# Tuning a nanobody against a Coatesbacteria protein

The target is a formylmethanofuran dehydrogenase subunit E domain-containing protein from a Coatesbacteria bacterium, possibly a single domain of it.

Target sequence: MKWQRIPVDDIQVVYKRAVGFHGHSGPYLALGVVVGLYGLKKIGSTGYSGIEVVVRCRGNTPDTCFIDGLQVATGCTMGKRNLTWREGDGLSAEFRSGDKHIKFRVIDEYEEMAKNCPDYESGLEIVEEILNTSPEEIVEVIN

Starting nanobody: DVQLQASGGGSVQAGGSLRLSCVASQNLSSSTIMGWYRQVPGSQRERVALIFRSFTIYAGSVEGRFTISRDNAKNSIYLQMNNLKPEDSAVYYCRAKRGRYYWGQGTQVTVSS

In silico complex, binder last:
């Protein structure tokens, strides 16, 4: 199978594709892209196949926009059945590839900024911050 | 790279007010996430307030009593603390996030009953 991969070395390109899929820009979408790209790097996967992702967040918008960011960044999707969603508090994702697995969560600071964002323009500013911050400062390993 | 200098701590009686200041050594844009944290001995630092541009977040225990603000011309943030309670006694630290976290030195706040 030859995949039409998104170049993952430029988060801005990945995010633009995520906005194109999702329909608008927002902090939860950006957090999903960051977690997705970082998860692939840490588990040593190029995405799309041979990997599974379990995403956990509350089951309402805007939190579920996190799922769309993960799908675009990883090439794991509900439709390919290699991404699934589970109800839960916070924003987290578990990556499995072969015998490897790793789980991340978004730190409380960034989740709170996304949750308490007062308007669309502030949301775009938060997105810019997220996309220009080292992923180690946004997410933490929890296992 | 970034040095932060916090000041304005002191001793006050319950119900009193204090204003903390934090000055950065270099120009930090209004899009830099900055905030105040506090710590009592034996506990982890806890977030008190954050500011990102004009967007602010407060810990529930201080909401309505504390106000964070930023003066970009002076490269500073402030914490106005009103109606202080003994539970607010702690060492207060300012923090800037610019790729990584930078912490100021602490300033002691002591509230007596």
């Amino acid at each position: 199978m030859k995949w039409q991969r998104i170049p993952v070395d430029d988060i801005q390109v990945v995010y633009k594709r995520a906005v194109g899929f999702h329909g608008h820009s927002g902090p939860y979408l950006a957090l999903g892209v960051v977690v997705g790209l970082y998860g692939l790097k840490k588990i040593g996967s190029t995405g799309y196949s041979g990997i599974e992702v379990v995403v956990r967040c509350r089951g309402n918008t805007p939190d579920t926009c996190f799922i769309d960011g993960l799908q675009v960044a990883t090439g794991c999707t509900m439709g390919k059945r290699n991404l699934t969603w589970r109800e839960g508090d916070g924003l987290s994702a578990e990556f499995r590839s072969g015998d490897k697995h790793i789980k991340f969560r978004v730190i409380d600071e960034y989740e709170e900024m996304a949750k308490n964002c007062p308007d669309y323009e502030s949301g775009l500013e938060i997105v810019e911050e997220i996309l220009n911050t080292s992923p180690e400062e946004i997410v933490e390993v929890i296992n | 790279d970034v040095q932060l200098q916090a000041s304005g701590g002191g001793s006050v009686q319950a119900g009193g007010s204090l204003r903390l200041s934090c000055v950065a050594s270099q120009n930090l844009s209004s899009s830099t996430i900055m905030g105040w944290y506090r710590q009592v001995p034996g506990s982890q630092r806890e977030r008190v307030a954050l500011i990102f541009r004009s967007f602010t977040i407060y810990a529930g225990s201080v909401e309505g009593r504390f106000t964070i603000s930023r003066d970009n011309a002076k490269n500073s943030i402030y914490l106005q603390m009103n109606n202080l309670k003994p539970e607010d006694s702690a060492v207060y630290y300012c923090r800037a996030k610019r790729g990584r976290y930078y912490w100021g030195q602490g300033t002691q706040v002591t509230v007596s009953s």

The target site is mostly helical and strongly acidic. Its charged residues are Asp108, Glu109, Glu112, Glu125, Glu128, Glu129 and Glu137. Among them lie Tyr110, Met113, Asn116 and Ile126 in helices, and Ile107, Pro118 and Thr133 in loops.

Every structure and outcome here is computed, not measured. Residues are numbered sequentially along each chain, without an antibody numbering scheme. Each trial mutates the nanobody and compares it with the baseline, the best design so far. The first baseline is the starting nanobody, which cannot be placed reliably on the target.

## 1. Gly99Pro

What happens when proline, which restricts the backbone, replaces flexible glycine in the binder's CDR3 loop?

Result: Predicted affinity is about the same. Neither version settles into a trustworthy position on the target, so there are no contacts to compare. Gly99 stays.

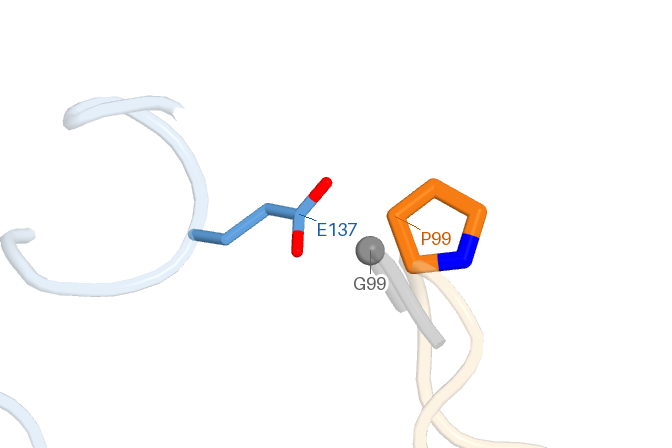
Gly99Pro near target Glu137, with the old binder laid onto the new pose, the old residue in gray, the new one in orange and the target in blue. Each close-up shows one of several predicted models, with close polar atoms joined by dashes; some don't hold up in repeat predictions, and the text doesn't count them.

## 2. Ile57Tyr

How does the design respond to a larger, aromatic side chain at position 57 in CDR2?

Result: Predicted affinity is lower. The binding position remains uncertain with either residue, so contacts cannot explain the decline. Ile57 is kept.

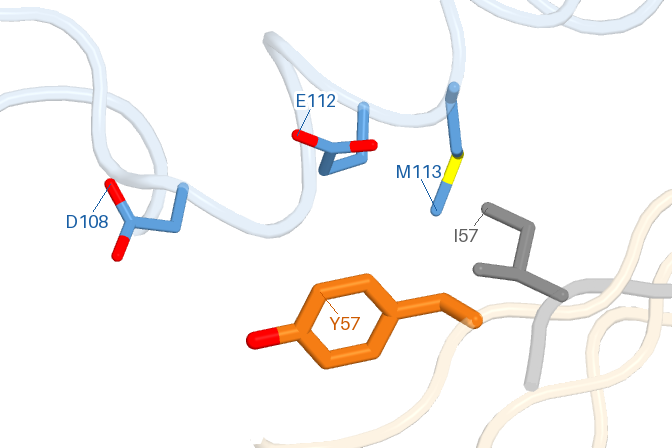
Ile57Tyr with target Asp108, Glu112 and Met113.

## 3. Ser31Leu

What follows from exchanging a small polar serine in CDR1 for hydrophobic leucine?

Result: Predicted affinity is much higher, and the nanobody now has a well-defined place on the target. Yet Leu31 makes no consistent contact there. Its effect may be indirect, perhaps through the shape of CDR1. Ser31Leu enters the baseline.

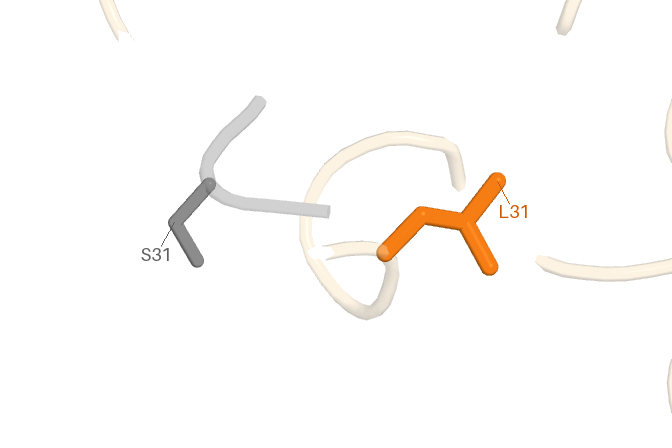
Ser31Leu, with the old binder laid onto the new pose and no target residue close enough to draw.

## 4. Arg53Tyr

What does an uncharged aromatic ring do in place of this CDR2 arginine?

Result: The mutation lowers predicted affinity. Arg53 lies against target Glu125 and forms a salt bridge with Glu128. Tyrosine keeps the packing but loses the charge pairing, and its bulky ring may be a poor substitute beside these carboxylates. Arg53 stays.

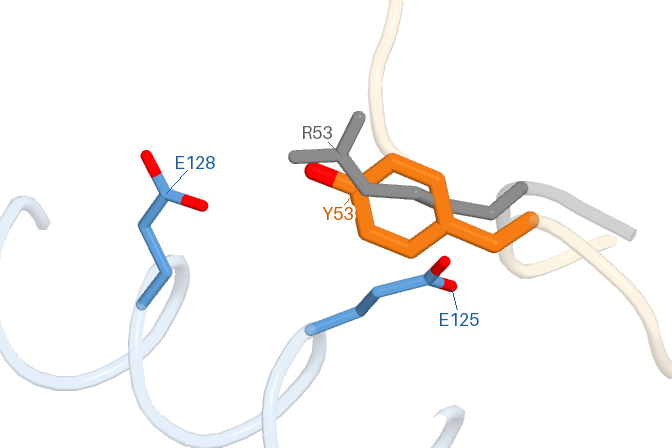
Arg53Tyr with target Glu125 and Glu128.

## 5. Arg53Thr

How does short, branched threonine fare at the same position?

Result: Predicted affinity is much lower. Thr53 gives up arginine's packing and salt bridge and instead hydrogen bonds to target Glu125, as does the backbone of binder Ser54. Meanwhile, binder Phe52 loses its packing on target Glu129, and binder Ile57 comes away from Glu112 and Met113.

CDR2 seems to sit differently, with the new hydrogen bonds failing to make up for the lost packing. The baseline is unchanged.

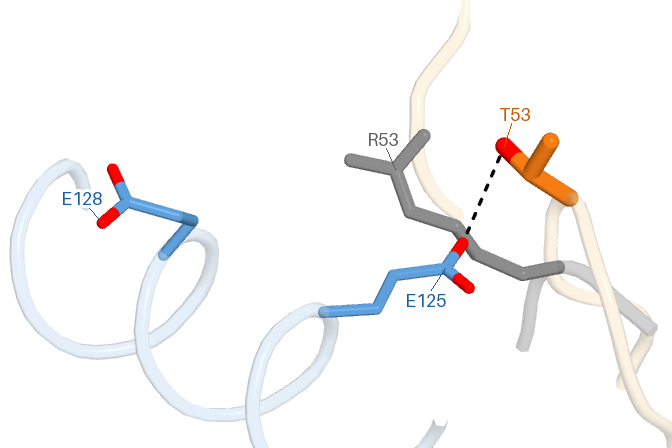
Arg53Thr with target Glu125 and Glu128.

## 6. Leu50Gly

What is the effect of removing the side chain at position 50 in CDR2?

Result: This design has lower predicted affinity. Leu50 rests against target Glu109, a contact glycine cannot maintain. Binder Tyr101 also stops packing on Glu109, while framework Arg47 trades its packing on Glu112 for a salt bridge to Glu109.

Even a glutamate offers nonpolar carbons to pack against, and the extra salt bridge apparently does not repay leaving them uncovered. Leu50 is retained.

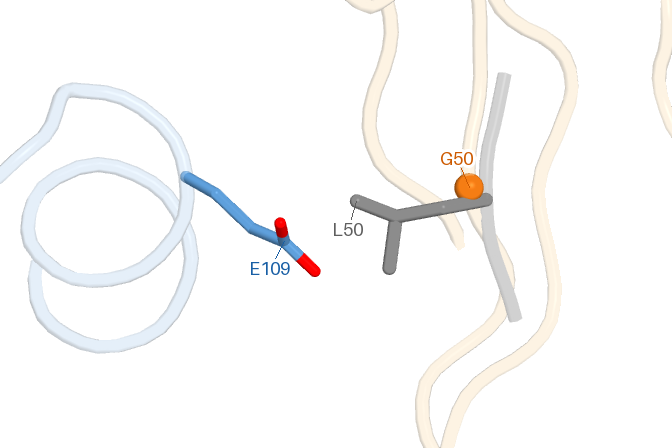
Leu50Gly with target Glu109.

## 7. Phe55Leu

What changes when this CDR2 residue remains hydrophobic but loses its ring?

Result: Predicted affinity is higher. Phe55 touches target Pro118, Ser122 and Ile126, whereas Leu55 sits against Met113 and Asn116. Binder Leu50 also reaches Met113, and Ile33 gains contact with target Tyr110. Binder Arg47 and Tyr101 lose their packing on Glu112 and Glu109, respectively.

The smaller side chain may let the binder settle more closely over the hydrophobic patch at Tyr110 and Met113. Phe55Leu is carried forward.

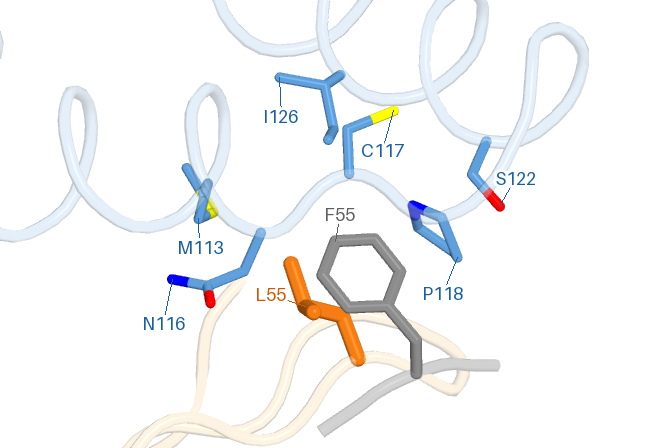
Phe55Leu with target Met113, Asn116, Cys117, Pro118, Ser122 and Ile126.

## 8. Arg53Ser

With Leu55 in place, how does a small, unbranched serine perform at position 53?

Result: Predicted affinity hardly moves. In this baseline, Arg53 packs on target Glu125 and forms a salt bridge with it. Serine substitutes a hydrogen bond to the same residue. Elsewhere, binder Arg47 gains a salt bridge to Glu112, and Ile57 touches Asn116.

A positive charge at 53 therefore seems dispensable here. Serine may fit more easily than threonine or tyrosine, although those were tried on a different baseline. Arg53 remains.

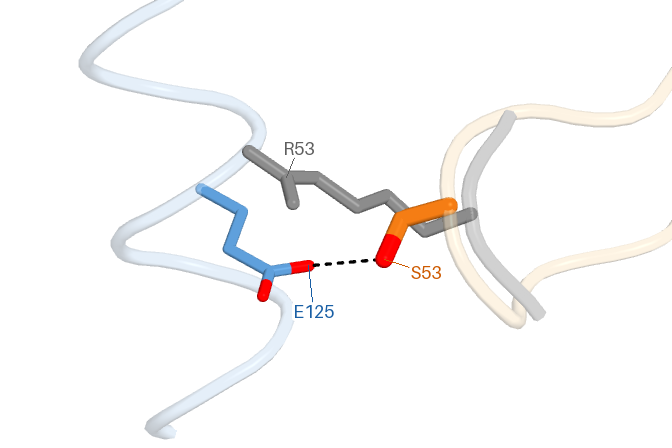
Arg53Ser with target Glu125.

## 9. Tyr101Trp

What comes of replacing a CDR3 tyrosine with tryptophan's larger ring system?

Result: Predicted affinity is far higher. Tyr101 hydrogen bonds to target Glu109. Trp101 instead packs against Ile107, Glu109 and Glu137, and forms hydrogen bonds with Glu137 that involve the backbone of each residue. Binder Arg47 gains packing and a salt bridge at Glu112, and Ile57 reaches Asn116, though Leu50 leaves Met113.

The broad indole probably suits this spot because it covers nonpolar surface while still offering a hydrogen bond donor. Tyr101Trp joins the baseline.

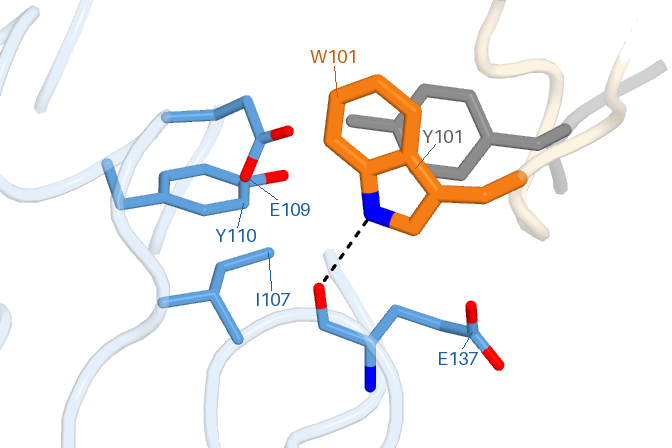
Tyr101Trp with target Ile107, Glu109, Tyr110 and Glu137.

## 10. Ser54Lys

What does an added positive charge in CDR2 do against this acidic target?

Result: Predicted affinity is essentially unchanged. Neither serine nor lysine holds a contact with the target, which suggests that extra charge does little without a partner in reach. Ser54 stays.

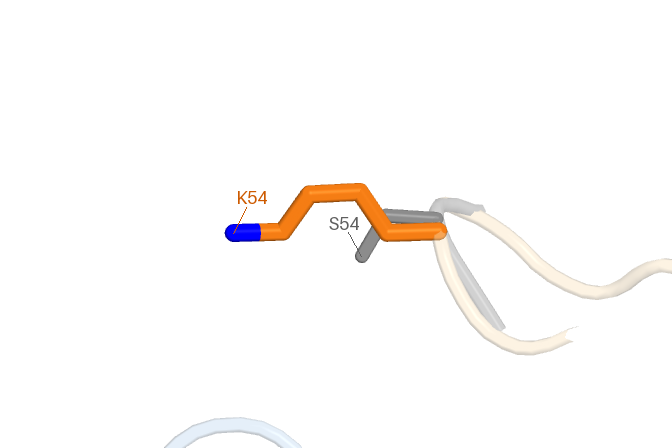
Ser54Lys, with no target residue close enough to draw.

## 11. Thr32Tyr

How does a bulky tyrosine compare with threonine at position 32 in CDR1?

Result: The change brings lower predicted affinity. Thr32 both packs against target Glu129 and hydrogen bonds to it. Tyr32 keeps no lasting target contact, and new packing between binder Lys97 and target Tyr110 does not offset that.

Both side chains carry a hydroxyl, but tyrosine probably holds it too far from the backbone to meet Glu129. Thr32 is kept.

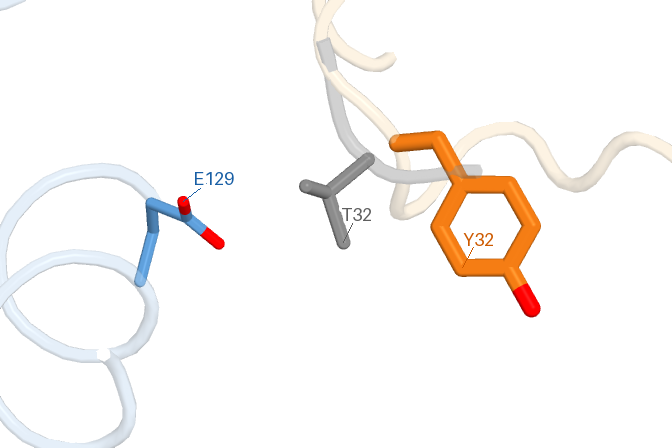
Thr32Tyr with target Glu129.

## 12. Arg53Ser

How does serine at position 53 behave now that the baseline contains Trp101?

Result: Once again, predicted affinity is about level. Arginine's salt bridge, this time to target Glu128, gives way to a serine hydrogen bond with Glu125. Either arrangement appears adequate, and the baseline keeps Arg53.

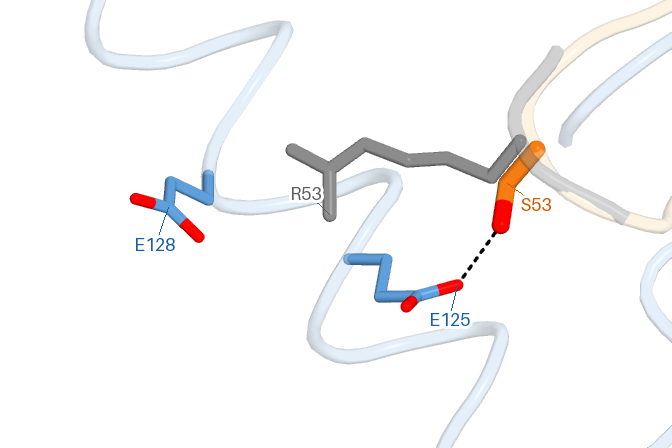
Arg53Ser with target Glu125 and Glu128.

## 13. Arg98Ile

What happens when a charged CDR3 residue becomes hydrophobic?

Result: There is no clear change in predicted affinity. Neither Arg98 nor Ile98 engages the target consistently, which may explain why such different side chains perform alike. Arg98 stays.

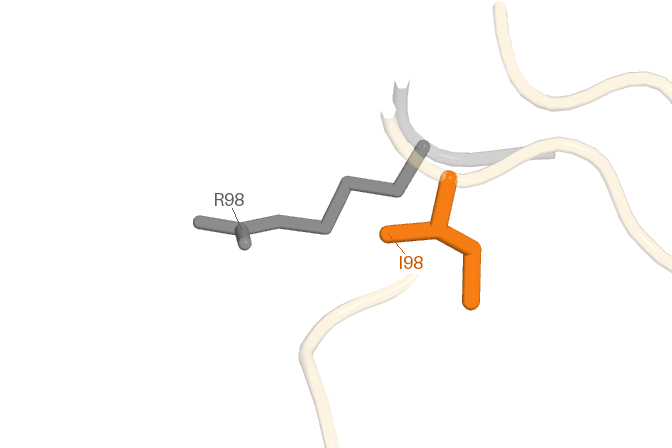
Arg98Ile, with no target residue close enough to draw.

## 14. Gly99Ala

What difference does a methyl group make at position 99 in CDR3?

Result: Predicted affinity is higher. Glycine and alanine both only graze target Glu137, but binder Lys97 gains packing against target Tyr110.

Alanine may steady the loop in a useful shape. Proline also restricts the backbone and made no difference, but it was tried before the binder had a reliable position, so this explanation is tentative. Gly99Ala enters the baseline.

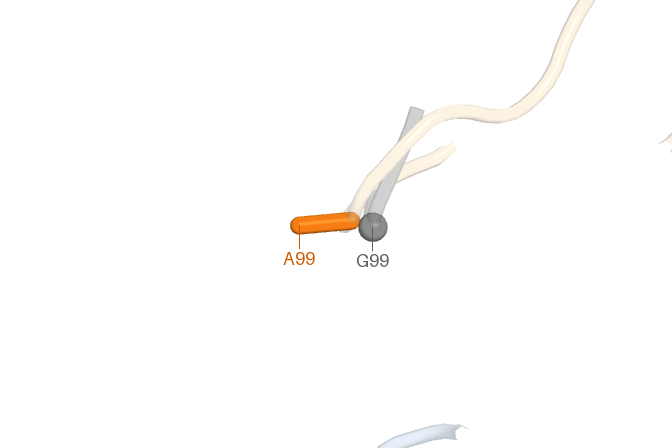
Gly99Ala, with no target residue close enough to draw.

## 15. Thr32Ser

What if CDR1 position 32 keeps its hydroxyl but loses its methyl group?

Result: Predicted affinity stays about where it was. Ser32 preserves the hydrogen bond to target Glu129 but not threonine's packing. Together with the tyrosine trial, this suggests that a hydroxyl close to the backbone matters more than the methyl. Thr32 remains.

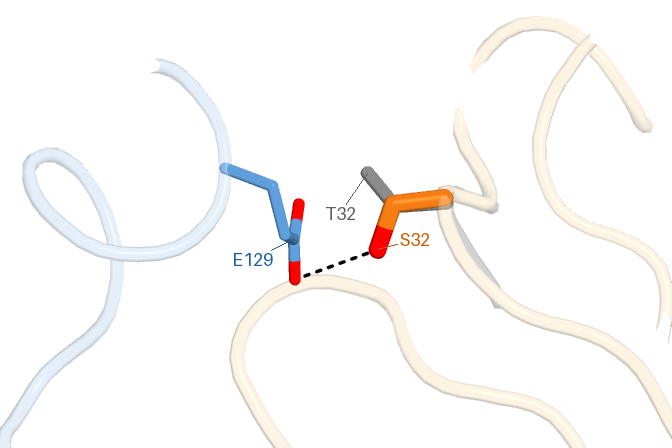
Thr32Ser with target Glu129.

## The resulting design

The best design carries Ser31Leu, Phe55Leu, Gly99Ala and Tyr101Trp. Its predicted affinity is much higher than that of the starting nanobody, and its interface is modelled with confidence.

Final sequence: DVQLQASGGGSVQAGGSLRLSCVASQNLSSLTIMGWYRQVPGSQRERVALIFRSLTIYAGSVEGRFTISRDNAKNSIYLQMNNLKPEDSAVYYCRAKRARWYWGQGTQVTVSS

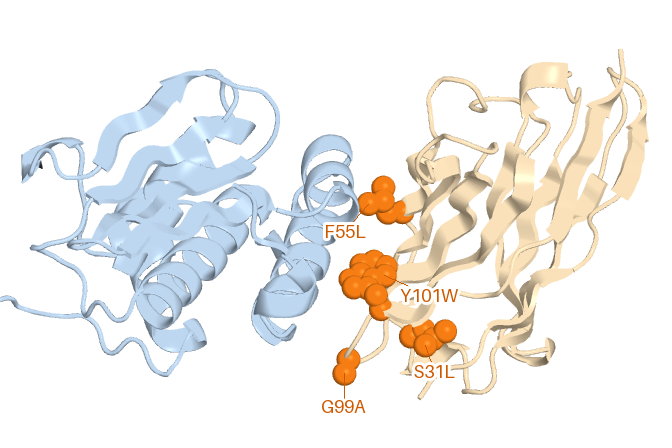
The final complex, with the target in pale blue, the binder in pale orange and side chains that differ from the start as orange spheres.

## What this target wants from a binder

The predictions favor hydrophobic packing surrounded by well-placed polar groups. Binder Ile33, Phe52, Leu55 and Ile57 gather on target Met113, with Ile33 also reaching Tyr110 and Phe52 reaching Ile126. Leucine is preferred to phenylalanine at 55, and Leu50 covers Glu109. Position 101 favors tryptophan, spanning target Ile107, Glu109 and Glu137.

Among the polar contacts, binder position 32 suits threonine or serine facing Glu129, and position 53 accepts arginine or serine near Glu125 and Glu128. The model also pairs binder Arg47 with Asp108 and Glu112, Tyr37 and Arg95 with Glu109, and Lys97 with Glu129 and Thr133, though no trial mutates these binder residues. Leu31 and Ala99 are favored despite little or no direct contact.

The predictions argue against tyrosine at 32, tyrosine or threonine at 53, glycine at 50 and, on less certain structural grounds, tyrosine at 57. Adding charge at 54 or removing it at 98 makes little predicted difference, so even on this acidic target, placement appears to matter more than overall charge.